Researcher: The target is the DUF4188 domain-containing protein from Alkalicoccobacillus.

Target sequence: MKKNRVAVKPDAPLAVFIIGVKINKLWAVHSWLKSVLAMKPMVDELYRNKEELGFYHTEYYLSWRGVTLVQYWKSNEAIMSYSRGKKHTKAYKLFYQTAAANTSLGIFHEAYSIEPNQYHSLYVNMPESGLLKALENN

Starting minibinder: NPEVDILAGMIFVQVIAIARENGIELNDALDDYLDFIERQIAAVTDPELLRLLERFAEVFAENVERYRQ

Predicted complex (target, then binder):
Amino acid sequence: MKKNRVAVKPDAPLAVFIIGVKINKLWAVHSWLKSVLAMKPMVDELYRNKEELGFYHTEYYLSWRGVTLVQYWKSNEAIMSYSRGKKHTKAYKLFYQTAAANTSLGIFHEAYSIEPNQYHSLYVNMPESGLLKALENN
Amino acid sequence: NPEVDILAGMIFVQVIAIARENGIELNDALDDYLDFIERQIAAVTDPELLRLLERFAEVFAENVERYRQ
Repeated sequence: MKKNRVAVKPDAPLAVFIIGVKINKLWAVHSWLKSVLAMKPMVDELYRNKEELGFYHTEYYLSWRGVTLVQYWKSNEAIMSYSRGKKHTKAYKLFYQTAAANTSLGIFHEAYSIEPNQYHSLYVNMPESGLLKALENN
Repeated sequence: NPEVDILAGMIFVQVIAIARENGIELNDALDDYLDFIERQIAAVTDPELLRLLERFAEVFAENVERYRQ
């Protein structure tokens, strides 16, 4: 079962950054649409600057009334450095400005630092995704 | 913009679920939501938002059309 069962070697530290949105007022499309869509340009900027930022990979998940991003980063320091950088936060600022302006959109983020050997994975009959894809170039 | 299309599909599913939970006729709920989007389009002056809303409404209507088949 060679290509159908894969695990990532857990010998490096990493960080996981989770960003999510919830659409609180479903009918108020005009108030949340641009902000939800701003997630894509933000992610595109991350991929254009991967090595500089210490960014590895993003997975998008549609949820009930929302979109969640699970991101893999080199470290929490890299995440914090990005979120404070003015040139790299244009789409990030638009995203959060909408949440501060009204209640049509809820947003959250969580960041976790993970030590070597403190994570495990298994991929069976899966496309290259998640942590596996995040570490393929490292 | 494929992200608009994904969001329109997600909202389409949500409208159906809400209608079922509240005993609302599904076609009425779908038509009401699309009509509400069209009213928002008529009131919006930001050209970028207008283009996005028009695409959103278009894809939502396509989902409604497929549902009715």

Modeller: Every structure and binding effect here is computed rather than measured.

Researcher: What happens to binding with N1Y/Q14L/F56M in the binder?

Modeller: Predicted binding decreases sharply. In the parent, N1 grazes target L37, Q14 rests against target W64 and R65, and F56 meets target V29, W32 and L33. The candidate has no reliable pose, and no single edit can be blamed.

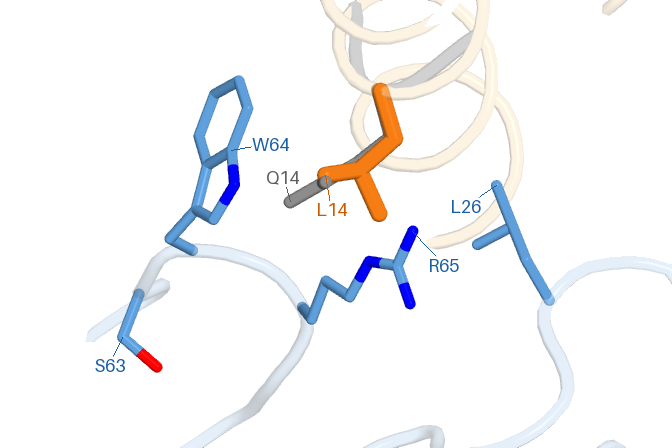
Q14L overlaid on the parent's pose, with the old side chain gray, the new one orange and target L26, S63, W64 and R65 blue. Throughout, dashed lines are the polar contacts of just the one model drawn; the text goes by what most predictions agree on, which may be fewer bonds.

Researcher: Which way does affinity move with Q14G alone?

Modeller: Far downward, in the prediction. Glycine removes the helix 1 side chain lying against target W64 and R65, and may also loosen the helix. Either could matter in this parent, but the candidate cannot be placed confidently.

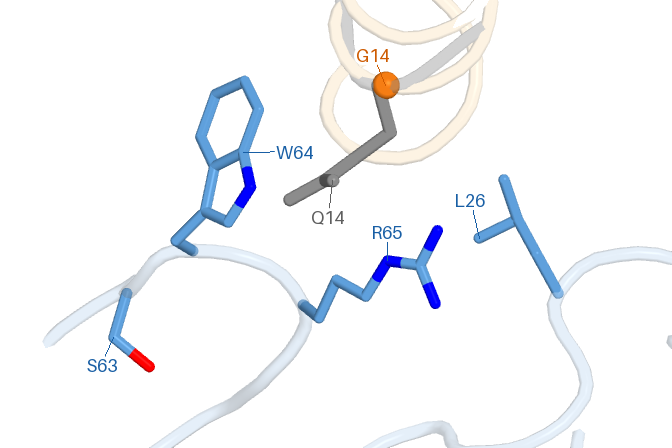
Q14G on the parent's pose, near target L26, W64 and R65.

Researcher: Does the binder attach better after I37L?

Modeller: No, it is predicted to attach about as before. Leucine gives this helix 2 position a steady contact with target V29 that isoleucine lacks, but to no evident benefit, so the parent stays.

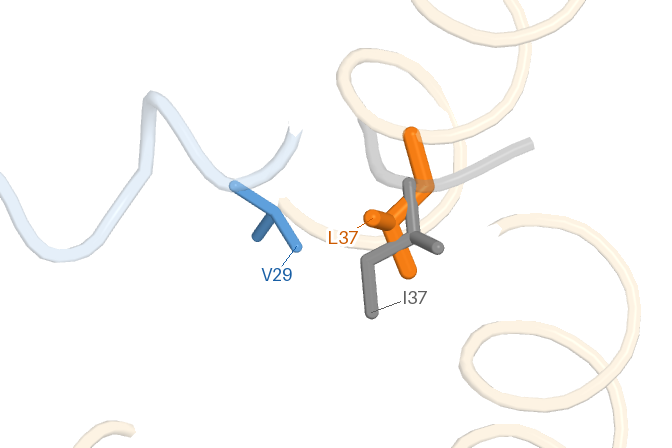
I37L beside target V29.

Researcher: How should L53Q/F56M rank against the parent?

Modeller: Far below it in predicted binding, with no dependable pose. These helix 3 residues together cover target V29, H30, W32 and L33. A polar glutamine and the loss of an aromatic ring plausibly suit that largely hydrophobic patch poorly.

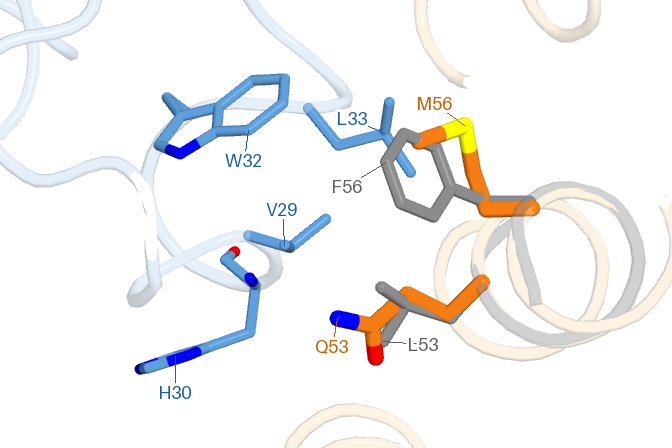
L53Q/F56M on the parent's pose, with target V29, H30, W32 and L33.

Researcher: How does V4R fare?

Modeller: Much worse, by computation. The parent's valine in helix 1 sits against target L37. Long, charged arginine is probably a poor partner for that leucine, though its placement is unresolved.

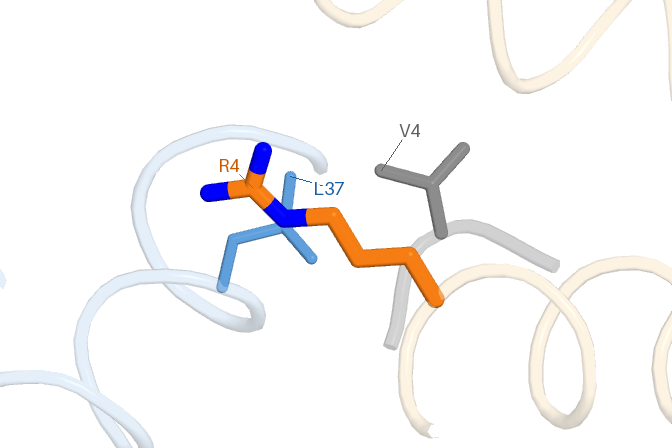
V4R on the parent's pose, beside target L37.

Researcher: What happens to binding with I11L/Y33K/L49A?

Modeller: It is expected to fall steeply, and no convincing pose emerges. In the parent, I11 touches target L26 and W32, and L49 touches target K34. Binder Y33 lies against target L26 and W27 and hydrogen-bonds to the L26 backbone. Lysine would struggle to do both jobs, but the edits' effects cannot be separated.

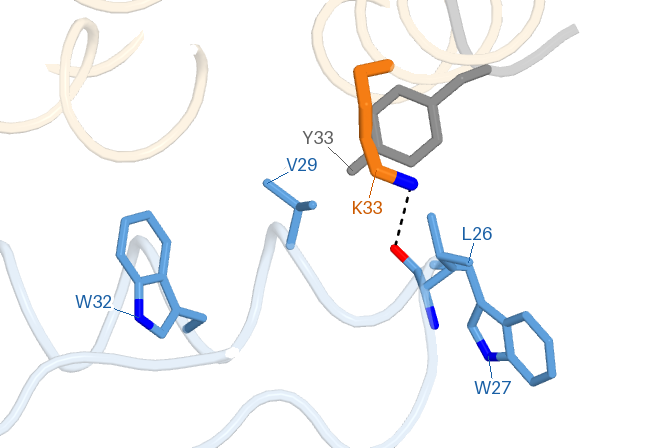
Y33K with target L26, W27, V29 and W32.

Researcher: Where does affinity go with L49Q/L53T?

Modeller: Predicted affinity goes far downward, leaving the pose uncertain. The parent's leucines cover target K34, V29, H30 and L33. Both replacements are more polar, which may spoil the hydrophobic face of binder helix 3.

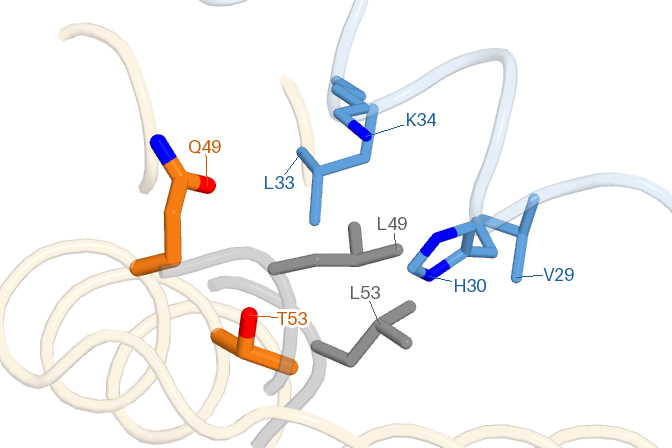
L49Q/L53T with target V29, H30, L33 and K34.

Researcher: Does M10Y/I18V make the binder attach better?

Modeller: Yes, it is predicted to attach better, and it becomes the parent. Both helix 1 residues previously only brushed the target. Y10 now leans on target L62 and hydrogen-bonds to the backbone of target S63, R65 and G66. V18 meets target W27, and binder L7 gains target W32. Tyrosine's hydroxyl offers bonds that methionine cannot, though either edit could account for the gain.

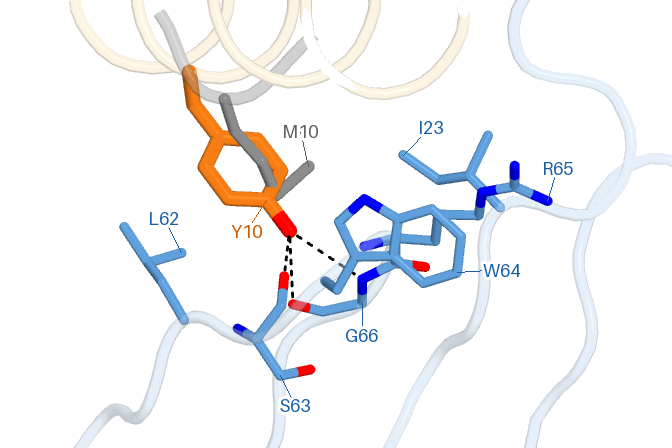
M10Y with target L62, S63, R65 and G66.

Researcher: Where does Q14K/Q40W rank against this parent?

Modeller: Far below it in modelled binding, without a trustworthy pose. The parent's Q14 touches target L26 and W64 and bonds to the R65 backbone. Its Q40, in helix 2, hydrogen-bonds to target H30 and to the backbone of target W27, V29 and H30. Bulky tryptophan probably cannot reproduce that network, and the lysine may contribute too.

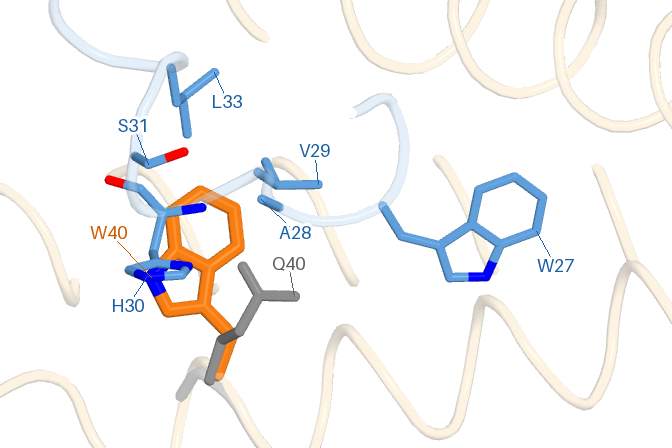
Q40W on the parent's pose, near target W27, A28, V29 and H30.

Researcher: How does F56Y fare?

Modeller: About equally, in the prediction. Tyrosine meets target V29, W32 and L33 just as phenylalanine does, suggesting that the ring does the work and the hydroxyl adds little. The parent keeps F56.

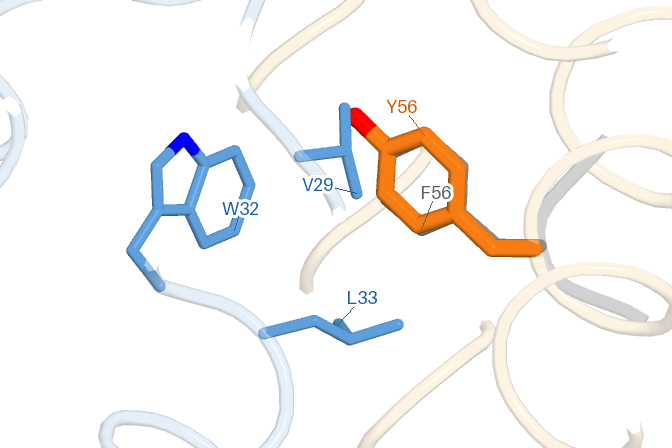
F56Y with target V29, W32 and L33.

Researcher: What does Q14S/I37M do to binding?

Modeller: Computed binding decreases greatly. Serine may be too short to keep glutamine's contacts with target L26, W64 and R65, while binder I37 only skims target V29. With paired edits and no settled pose, the cause stays open.

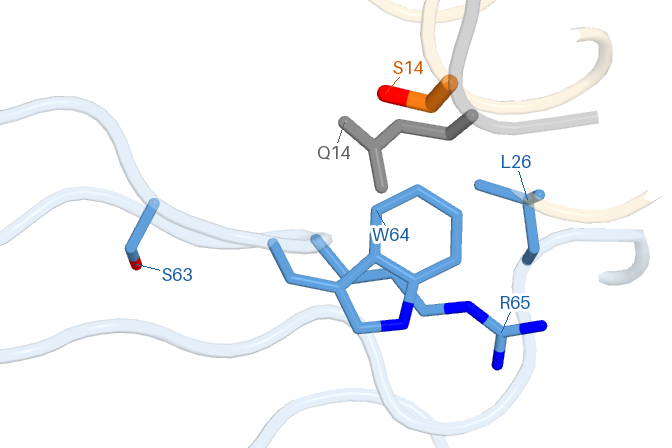
Q14S with target L26, W64 and R65.

Researcher: Which direction does affinity take with Y33H?

Modeller: Steeply downward, as modelled. Histidine keeps target W27 but loses target L26, including the backbone hydrogen bond, and V29. Binder L7 and F56 also lose target W32, and binder Y10 loses its bond to target G66. The smaller ring seemingly lacks tyrosine's reach, unsettling the wider interface.

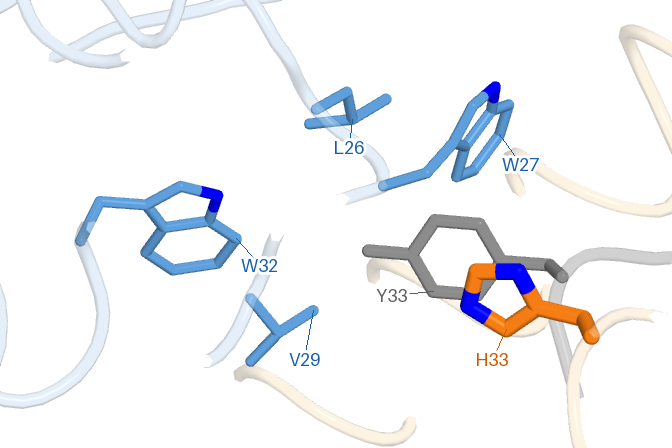
Y33H with target L26, W27, V29 and W32.

Researcher: Does the binder attach better with V15Y/F56W?

Modeller: No, it is expected to attach far less well. The parent's V15 touches target W27, and its F56 fits against target V29, W32 and L33. Both replacements are larger, so crowding is plausible, but there is no firm pose to confirm it.

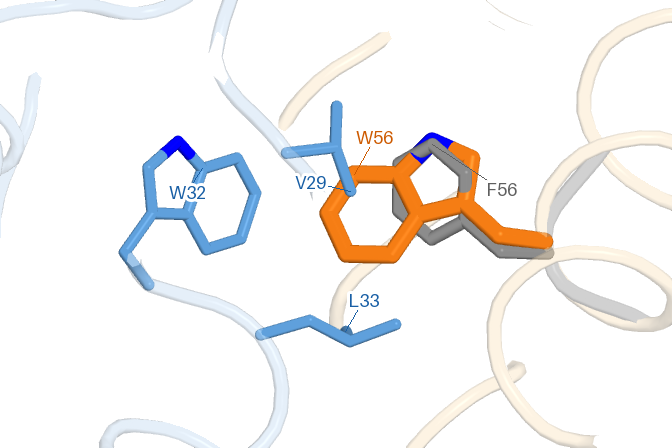
F56W on the parent's pose, with target V29, W32 and L33.

Researcher: How does Y10D/D32L/F56I rank?

Modeller: Far below the parent in predicted binding, with its placement unclear. Aspartate removes the ring beside target L62, leucine cannot keep binder D32's hydrogen bond to target W27, and isoleucine removes the ring beside target W32. Any of these could hurt.

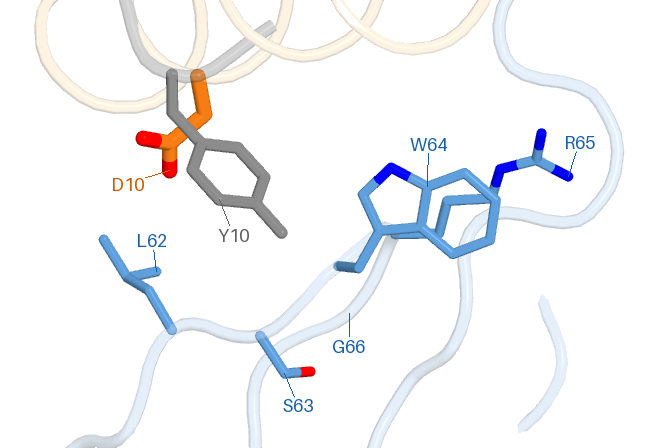
Y10D on the parent's pose, near target L62, S63, R65 and G66.

Researcher: How does L7P fare?

Modeller: Far worse, in the prediction, and no credible pose results. The leucine lies against target W32 and V36. Proline shortens that reach and, lacking a backbone NH, probably distorts binder helix 1.

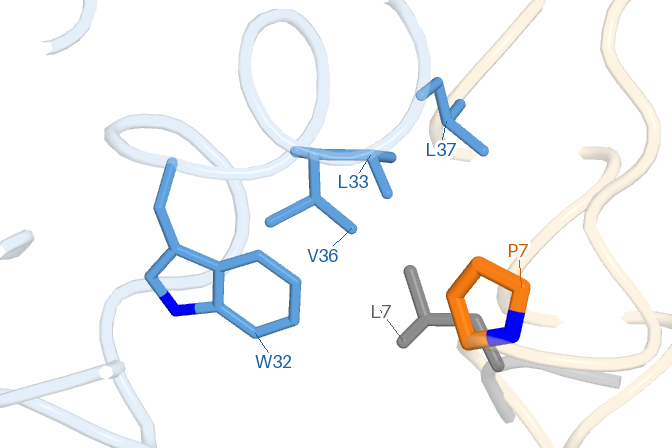
L7P with target W32, L33, V36 and L37.

Researcher: What happens to binding with Q40T?

Modeller: Predicted binding decreases. Threonine still touches target H30 but makes none of glutamine's hydrogen bonds to the target, and binder Y33 loses target V29. Polarity alone seems insufficient without the length to reach the target backbone.

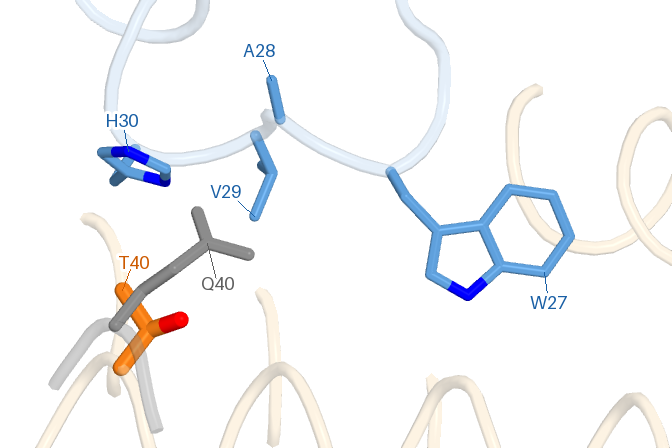
Q40T with target W27, A28, V29 and H30.

Researcher: Which way does affinity move with I11A?

Modeller: Upward, by computation, so A11 joins Y10 and V18 in the parent. Isoleucine contacts target L26 and W32, whereas alanine has no steady partner. Binder I37 gains target V29, while binder L7 and L53 lose target W32 and L33, respectively. These contacts do not explain the gain; perhaps a smaller side chain lets helix 1 settle more comfortably.

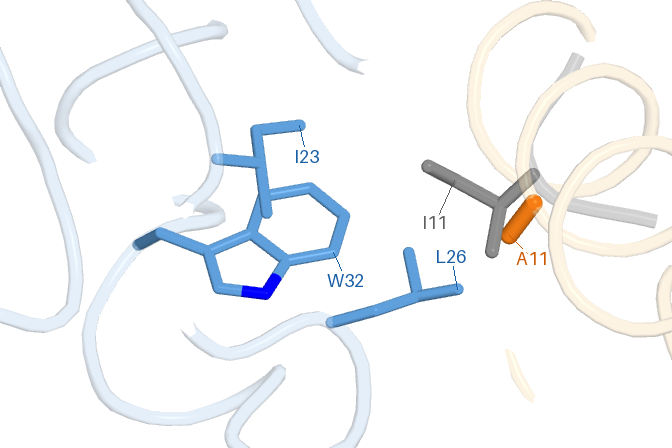
I11A with target I23, L26 and W32.

Researcher: Does the binder attach better after Y10M/Q14G/V18I?

Modeller: Yes, it is predicted to attach better, and all three edits are kept. M10 gives up tyrosine's hydrogen bonds but lies along target L62, S63 and W64. G14 only grazes target L26 and W64, which glutamine contacted along with R65. I18 now reaches both L26 and W64, besides valine's partner, target W27.

Q14G alone was strongly unfavorable in the starting design, which also had M10 and I18. The only difference between that candidate and this one is A11, so glycine's effect appears to depend on binder position 11. Small residues at both sites may let helix 1 approach more closely.

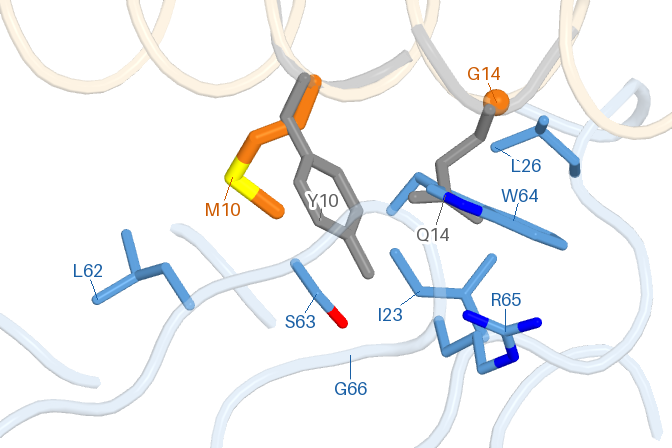
Y10M/Q14G with target L26, L62, S63, W64 and R65.

Researcher: Which design is best overall?

Modeller: This last candidate, which differs from the start by I11A/Q14G. It is predicted to bind far better than the start, with a confidently modelled interface.

Final sequence: NPEVDILAGMAFVGVIAIARENGIELNDALDDYLDFIERQIAAVTDPELLRLLERFAEVFAENVERYRQ

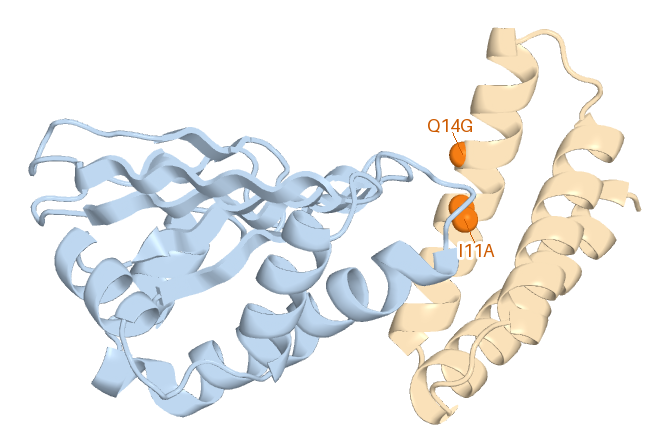
The whole final complex, with the target pale blue, the binder pale orange and the changed positions, I11A/Q14G, as orange spheres.

Researcher: What does this target want from a binder?

Modeller: The predictions favor broad hydrophobic contact anchored by hydrogen bonds. On binder helix 2, they favor tyrosine at 33 and glutamine at 40, both long enough to bond to the target backbone between L26 and H30.

On helix 1, they favor nonpolar V4 and L7 against target V36 and L37, and M10 and I18 around target W64. Between them, small residues do best, with glycine at 14 favored only alongside alanine at 11.

On helix 3, they favor leucines at 49 and 53, and phenylalanine or tyrosine at 56 against target V29, W32 and L33. Binder D46 and E48 form salt bridges with target K34, though no edit tests them.

The predictions argue against arginine at binder position 4, proline at 7 and shorter side chains at 33 or 40. Polar replacements at 49 and 53, and methionine, isoleucine or tryptophan at 56, also look risky, although that evidence comes only from combined edits.